Interviewer: Let's begin with the two proteins. The target is the C-deglycosylation enzyme beta subunit from Hyphomicrobiales, possibly one domain of it: MMFDKVIDEGTLRALPSGFSVGVRLPWYRALPLSTISVNSLRIDGQDVAPERVRFMVNDKAYSLPELADLFEEMWFTTDTATLEVADWGLTAGSEHEITAEIEIRPPYIKGLRRVGRVTKTMRVH
The starting binder is a nanobody, numbered here straight along its chain: DVQLVESGGGLVQPGGSLRLSCAASESISNDNIFAWYRQGPGEQRELVAVILPGNETLYADSVKGRFTISRDNAKNMVYLLMSNLRPEDTAVYYCNRGSEEPWGQGTQVTVSS
How does it sit?

Designer: In the model, mostly on greasy ground. In CDR1, binder I33 packs against target Y28 and I109. In CDR2, L52 rests on target W27, P53 on Y28, and L58 on L112 and R114, while E56 forms a salt bridge with R114. Two framework residues help: L47 packs on L112, and Y37 hydrogen-bonds to the backbone of K110. In CDR3, the backbone of S99 hydrogen-bonds with that of Y108. All of this is computed: the structures are models, and whether each change helps or hurts binding is a prediction that no experiment has checked.

Interviewer: The first variant changes four binder residues: I to F at position 33, E to D at 56, G to W at 98 and S to L at 99. Does it raise, lower or preserve binding?

Designer: Lowers it, by prediction. I33, E56 and S99 all hold target contacts in the reference, and G98 lies lightly against Y108. The variant's model doesn't settle into a trustworthy position, so its new contacts can't be read. One possible reason is size: tryptophan is far bulkier than the glycine it replaces. With four substitutions together, none can be singled out. The reference stays.

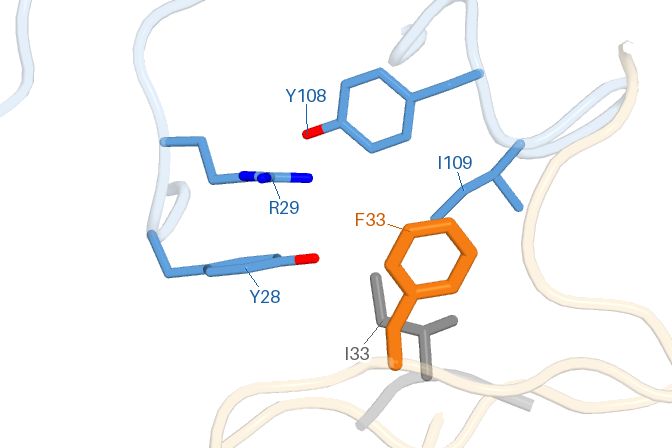
I to F at position 33, with the old side chain in gray, the new one in orange and target residues Y28, R29, Y108 and I109 in blue. Dashes in these pictures mark polar contacts in a single prediction; a bond that most other predictions lack is treated as absent in the text.

Interviewer: Next, I to L at position 33, L to D at 52 and E to K at 101. What is the expected binding outcome?

Designer: Probably much diminished binding. L52 is the residue lying on target W27, and aspartate would put a negative charge against that large aromatic surface, a plausible reason for the drop. I33 changes only from one greasy side chain to another, and E101, in CDR3, has no steady target contact to lose. No reliable pose emerges, so the blame can't be divided. The reference is unchanged.

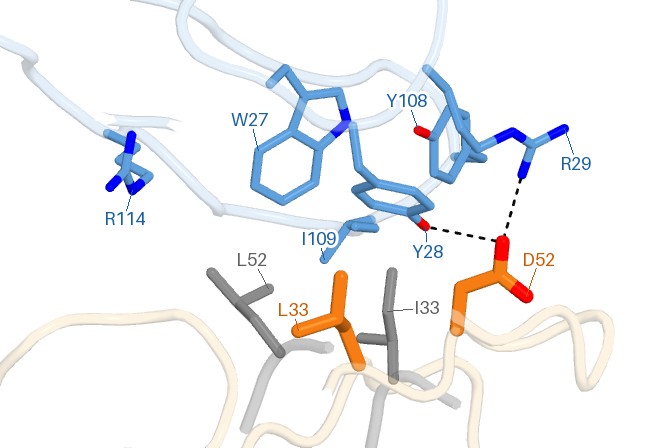
I to L at position 33 and L to D at position 52, near target residues W27, Y28, R29, Y108, I109 and R114.

Interviewer: Now I to N at position 33, E to Y at 56, L to G at 58 and S to D at 99. Does that make a better or a worse binder?

Designer: A worse binder, as modelled. The reference uses I33 and L58 for greasy packing and E56 for its salt bridge with R114. Asparagine is polar, glycine has no side chain to pack, and tyrosine carries no charge to pair with the arginine. Those losses may add up, though the variant's placement is too uncertain to show which matters. The starting design remains the reference.

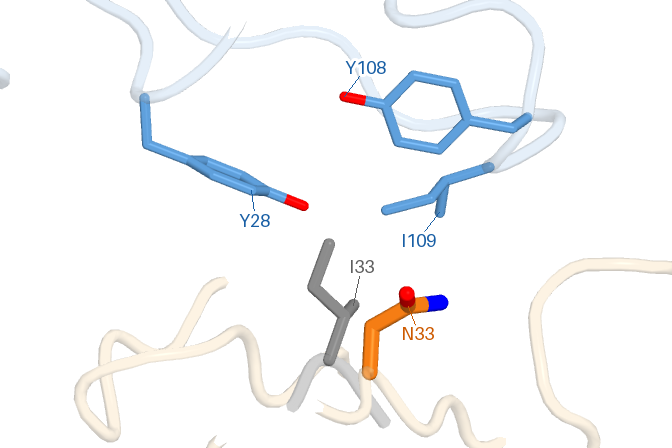
I to N at position 33, with target residues Y28, Y108 and I109.

Interviewer: Does binding survive V to E at position 50, G to Y at 98 and E to D at 101 intact?

Designer: No, it is predicted to weaken greatly. V50, in CDR2, lightly touches target I109 and L112, both greasy. Glutamate brings a charge to that spot, which probably suits it badly. Tyrosine at 98 also adds bulk beside Y108, while position 101 makes no steady contact in the reference. The new interface can't be resolved, so the share of each substitution stays open. Nothing carries forward.

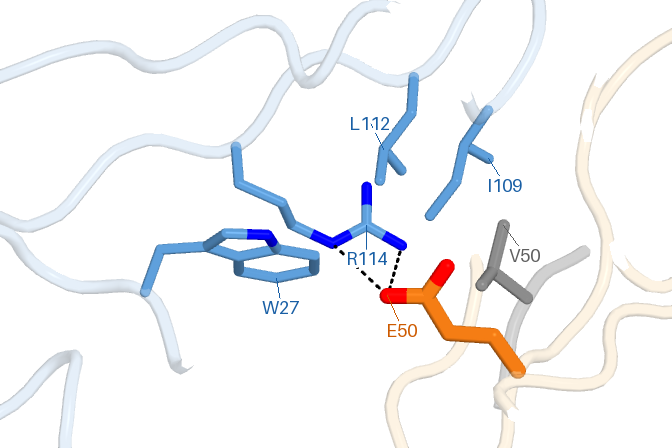
V to E at position 50, with target residues W27, I109, L112 and R114.

Interviewer: A colleague thinks the variant with L to A at position 52, P to T at 53, L to S at 58 and G to K at 98 binds more poorly than the reference. Is that so?

Designer: Your colleague is right, and the predicted loss is large. The reference places L52 on W27, P53 on Y28, and L58 on L112 and R114. Alanine and serine are much smaller than leucine, so greasy contact is probably lost at two places at once. The model gives no dependable position for the variant, and the four substitutions can't be separated. The reference holds.

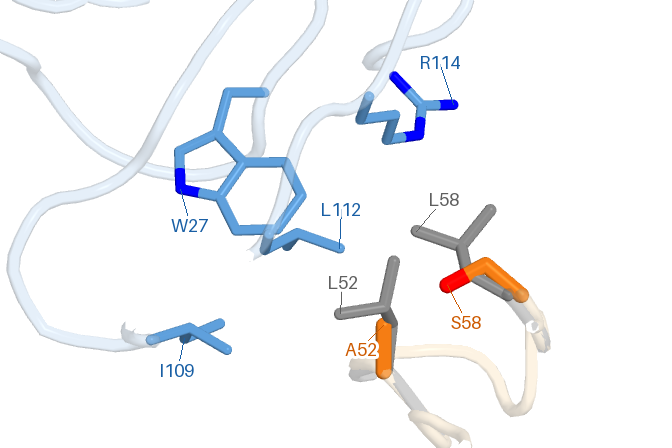
L to S at position 58 and L to A at position 52, laid onto the earlier design's pose, with target residues W27, I109, L112 and R114.

Interviewer: A single substitution now: I to V at position 33. Does it raise, lower or preserve binding?

Designer: Preserves it, by prediction. Isoleucine packs on both Y28 and I109; valine keeps I109 but loses Y28. Valine is slightly smaller yet just as greasy, which may be why the exchange costs so little. Being no better, it isn't adopted, and I33 stays in the reference.

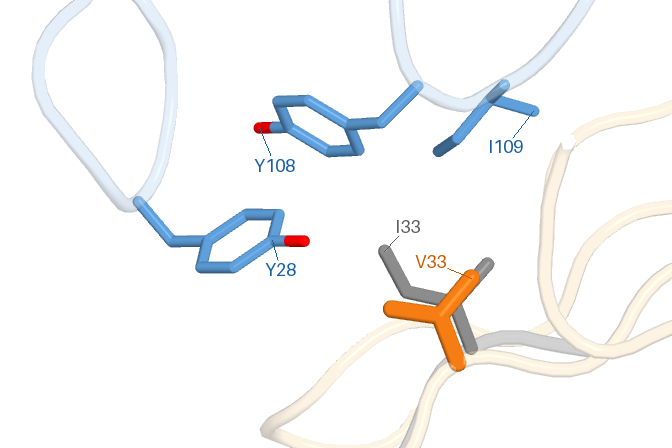
I to V at position 33, with target residues Y28, Y108 and I109.

Interviewer: What do you expect from I to Y at position 33, P to V at 53, E to K at 56 and L to I at 58?

Designer: Probably much diminished binding. The likeliest problem is charge: E56 pairs with target R114, and lysine would set positive against positive. The other three sites pack on the target in the reference, so they may contribute as well. Since the variant's pose is unreliable, that remains an inference about a group of four. The reference doesn't move.

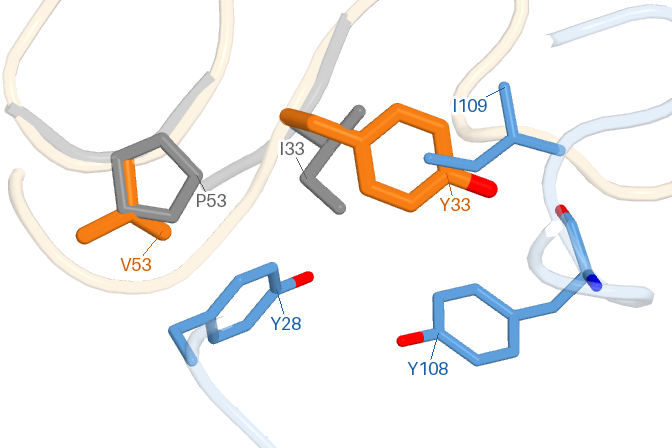
I to Y at position 33 and P to V at position 53, laid onto the earlier design's pose, with target residues Y28, Y108 and I109.

Interviewer: Take L to R at position 52, L to G at 58 and G to I at 98. Better or worse?

Designer: A much worse binder, according to the prediction. L52 and L58 supply greasy packing in CDR2. Arginine replaces one with a charged chain, and glycine removes the other side chain entirely, so lost packing is a reasonable suspect. Isoleucine at 98 adds bulk next to Y108. No firm contacts can be assigned to the variant, and the reference stays put.

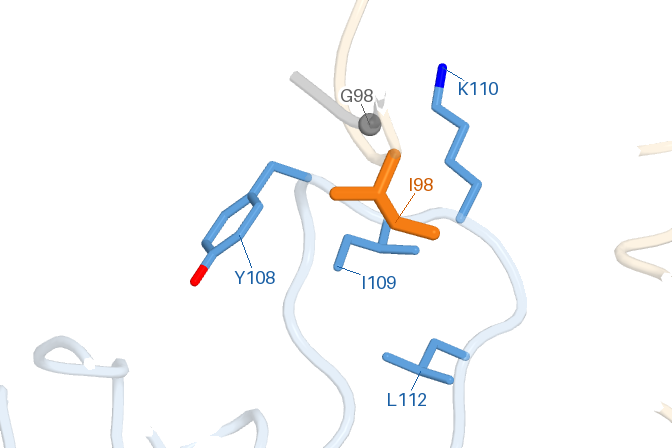
G to I at position 98, laid onto the earlier design's pose, with target residues Y108, I109, K110 and L112.

Interviewer: Does binding survive L to N at position 52, P to G at 53, L to Q at 58 and G to V at 98?

Designer: No, a large weakening is predicted. Three CDR2 residues that pack on W27, Y28, L112 and R114 give way to two polar side chains and a glycine. That probably strips away much of the greasy surface, though valine at 98 could share the blame. Again the modelled position is too unsure to say more. The reference is kept.

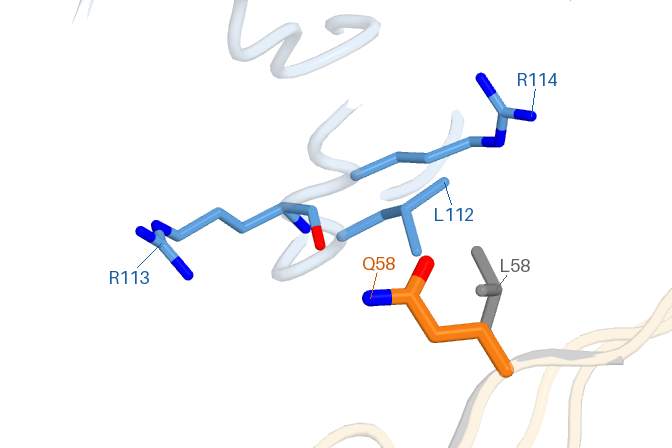
L to Q at position 58, laid onto the earlier design's pose, with target residues L112, R113 and R114.

Interviewer: My colleague suspects that E to Y at position 101, on its own, binds more poorly than the reference. Is that true?

Designer: No, it is predicted to bind more strongly. Oddly, neither glutamate nor tyrosine at 101 makes a steady target contact. The gains are next door in CDR3: the S99 side chain now hydrogen-bonds to the backbones of Y108 and K110, and E100 packs on Y108. Perhaps the tyrosine helps the loop settle differently, but the contacts don't show how. Y101 joins the reference.

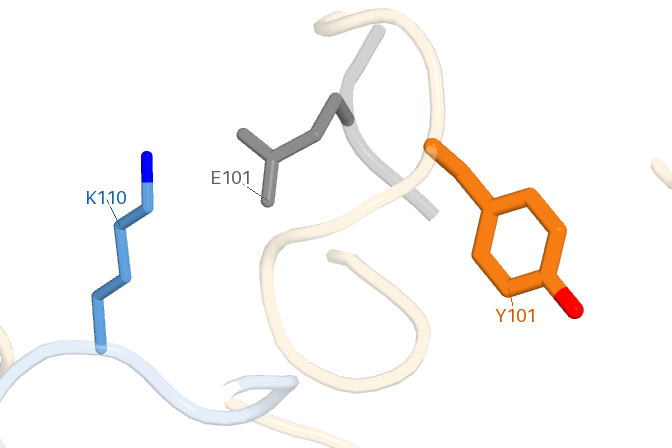
E to Y at position 101, near target residue K110.

Interviewer: With that reference, does L to E at position 52 raise, lower or preserve binding?

Designer: Lowers it, by a large predicted margin. This is a lone substitution, so the loss belongs to it. Leucine packs on target W27; glutamate is charged, and probably a poor partner for that greasy aromatic surface. The variant's own contacts can't be trusted. L52 stays in the reference.

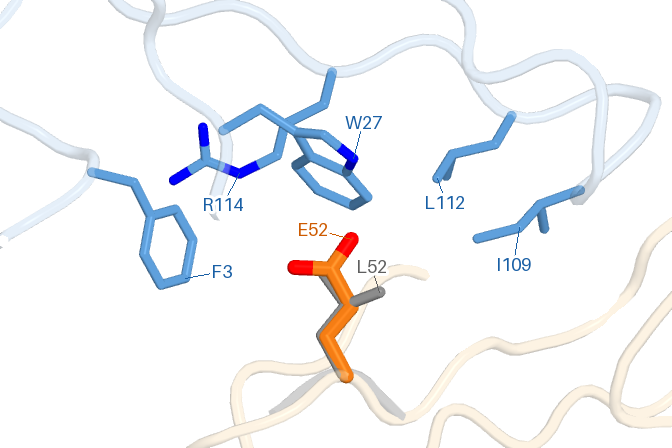
L to E at position 52, laid onto the earlier design's pose, with target residues F3, W27, I109, L112 and R114.

Interviewer: And F to M at position 34, L to I at 58, S to D at 99 and Y to E at 101? What is the expected outcome?

Designer: Probably diminished binding, and the predicted drop is large. S99 is busy in the reference, with hydrogen bonds to Y108 and K110 and packing on K110. Aspartate puts a charge where a small neutral side chain works, which may disturb that arrangement. Glutamate at 101 restores the starting residue, and F34, in CDR1, has no steady contact. With no dependable pose and four substitutions, the cause stays unsettled. The reference keeps Y101.

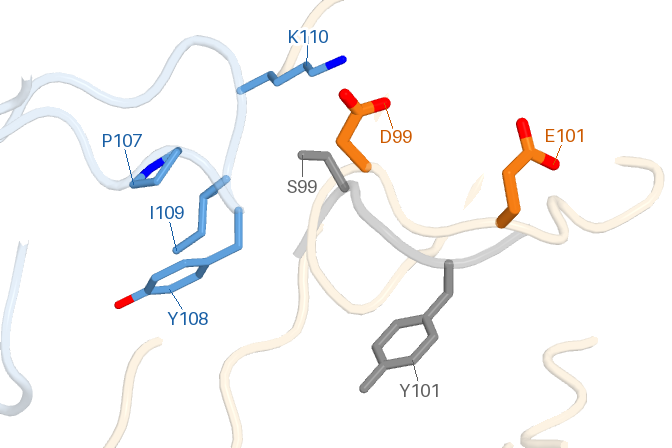
S to D at position 99 and Y to E at position 101, laid onto the earlier design's pose, with target residues P107, Y108, I109 and K110.

Interviewer: Could E to F at position 56, alone, make a better or a worse binder?

Designer: Neither; it is predicted to stay comparable. The salt bridge with R114 goes, but phenylalanine packs on target M1 and F3. Around it, L52 gains Y28 and L58 gains W27, while I33 loses Y28 and S99 loses its side-chain hydrogen bonds. New greasy packing probably offsets the lost charge pair and hydrogen bonds. The reference retains E56.

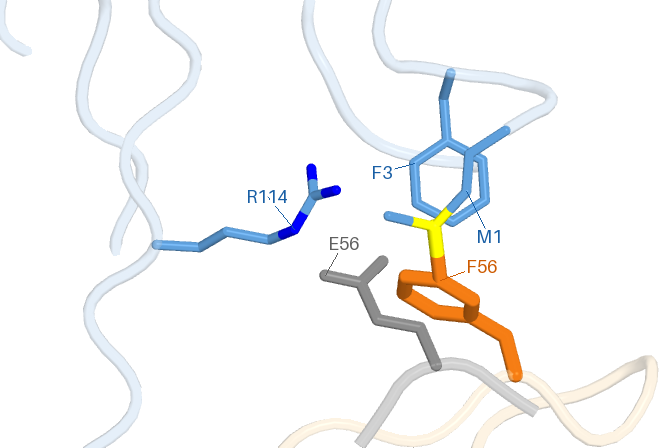
E to F at position 56, with target residues M1, F3 and R114.

Interviewer: Does binding survive L to I at position 52, E to F at 56 and L to M at 58?

Designer: Yes, and it is predicted to improve. I52 packs on both W27 and Y28, F56 on M1 and F3, and M58 on W27 and L112. In exchange, I33 loses Y28, and the S99 side chain swaps its hydrogen bonds to Y108 and K110 for one to the P107 backbone. Broader greasy contact in CDR2 is the likely reason. Phenylalanine at 56 merely broke even alone, so the predicted gain seems to need one or both partners. All three substitutions enter the reference.

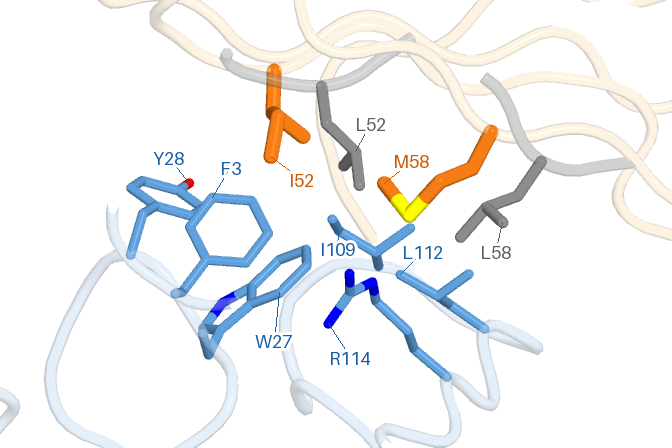
L to I at position 52 and L to M at position 58, with target residues F3, W27, Y28, I109, L112 and R114.

Interviewer: My colleague expects V to L at position 50, G to A at 98 and S to G at 99 to bind more poorly than this reference. Your view?

Designer: Your colleague is right, by prediction. L50 adds L112 to its existing contact with I109, and A98 brushes Y108 and I109. But G99 has no side chain to keep the hydrogen bond to P107, and M58 loses L112. Those losses may outweigh the small gains, though the three substitutions can't be untangled. None is carried forward.

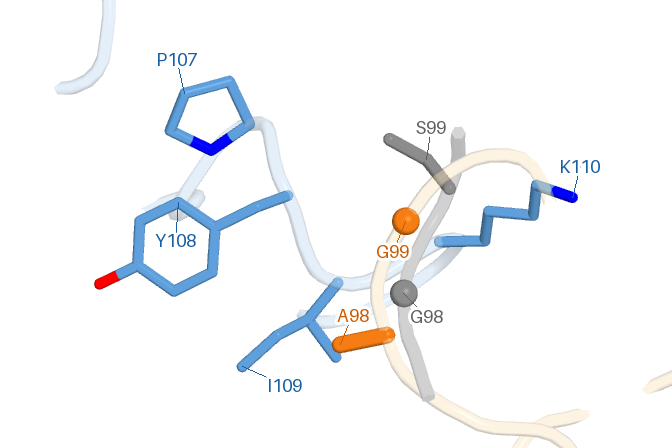
S to G at position 99 and G to A at position 98, with target residues P107, Y108, I109 and K110.

Interviewer: Try S to L at position 29, S to G at 99, E to G at 100 and Y to E at 101. Does it raise, lower or preserve binding?

Designer: Raises it, by prediction. S99 gives up its hydrogen bonds to P107 and Y108, and G99 only grazes Y108 and K110. In return, the backbone of G98 hydrogen-bonds with that of K110, which G100 also lightly touches. Glycine is small and flexible, so the loop may fit closer. Neither L29, in CDR1, nor E101 makes a steady contact, and the credit can't be split. All four join the reference, so 101 is glutamate again.

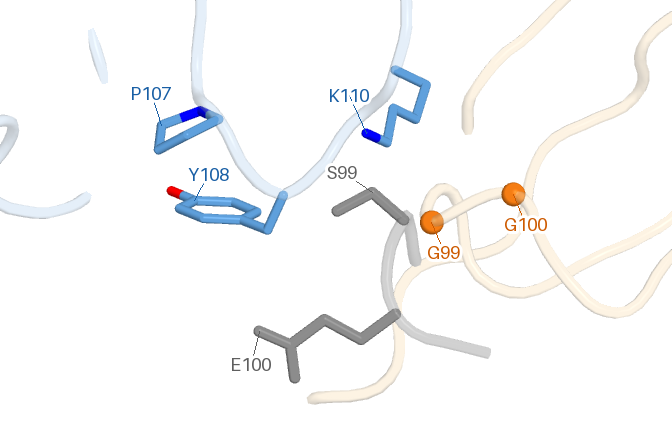
S to G at position 99 and E to G at position 100, with target residues P107, Y108 and K110.

Interviewer: What is the expected outcome of V to L at position 50, P to F at 53, M to Y at 58 and G to Q at 100?

Designer: Probably much diminished binding. All four sites touch the target in the reference: V50 at I109, P53 at Y28, M58 at W27 and L112, and G100 lightly at K110. Every replacement is bulkier, so crowding is a fair guess. The model can't place the variant dependably, which leaves the guess untested. The reference stands.

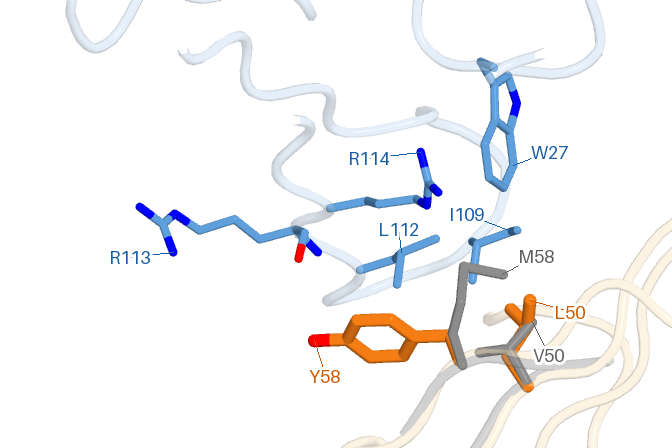
M to Y at position 58 and V to L at position 50, laid onto the earlier design's pose, with target residues W27, I109, L112, R113 and R114.

Interviewer: And P to F at position 53 by itself: a better or a worse binder?

Designer: A worse binder, as predicted. Yet phenylalanine still packs on Y28, as proline does, and F56 even picks up target M2 and W27. The contacts therefore don't explain the drop; more touching doesn't always mean a better predicted result. P53 stays.

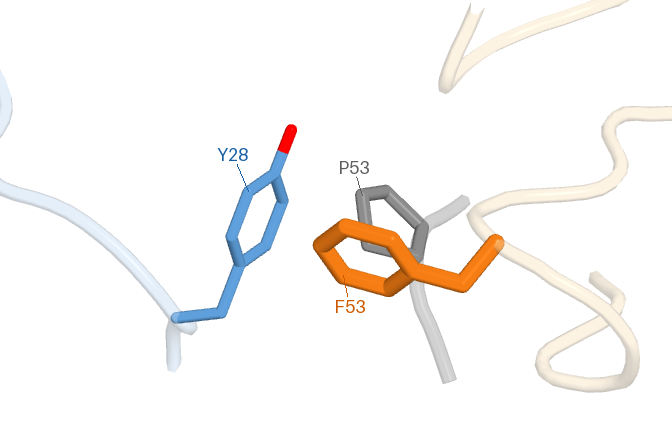
P to F at position 53, with target residue Y28.

Interviewer: So which design stands best overall?

Designer: The reference that took in L29, G99, G100 and E101, on top of I52, F56 and M58. It is predicted to be far better than the start, with a confidently modelled interface. Its sequence: DVQLVESGGGLVQPGGSLRLSCAASESILNDNIFAWYRQGPGEQRELVAVIIPGNFTMYADSVKGRFTISRDNAKNMVYLLMSNLRPEDTAVYYCNRGGGEPWGQGTQVTVSS

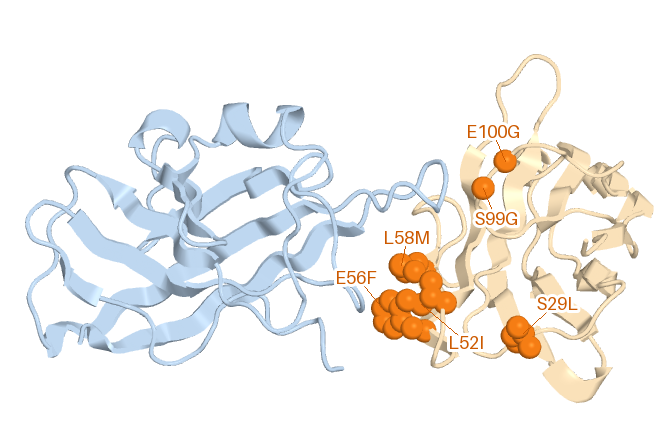
The whole complex, with the target in pale blue, the binder in pale orange and the side chains that differ from the start as orange spheres.

Interviewer: What, then, does this target want from a binder?

Designer: The predictions favor a greasy CDR2 surface over W27, Y28 and L112, joined by a compact CDR3 along Y108 to K110. Position 52 wants a greasy side chain such as leucine or isoleucine; glutamate alone is predicted to be very costly there, and every other polar, charged or shortened choice sits in a losing group. At 58, leucine and methionine serve well, while the alternatives fail only in company, so the verdict is softer. Position 56 can work by charge, with glutamate facing R114, or by packing, with phenylalanine on M1 and F3.

Keep proline at 53, since phenylalanine alone is predicted to hurt. At 33, isoleucine and valine are comparable; other choices were never isolated. Valine at 50 and glycine at 98 are the safer choices, again from grouped evidence. In the framework, Y37 and L47 keep their contacts with K110 and L112 in the best design.

The CDR3 tip depends on its surroundings. Glycine at 99 appears in both a losing and a winning group, and tyrosine at 101 helps alone, yet glutamate returns there in the best design. Judge those residues together. Above all, avoid putting charge against W27, and don't count contacts as proof of binding.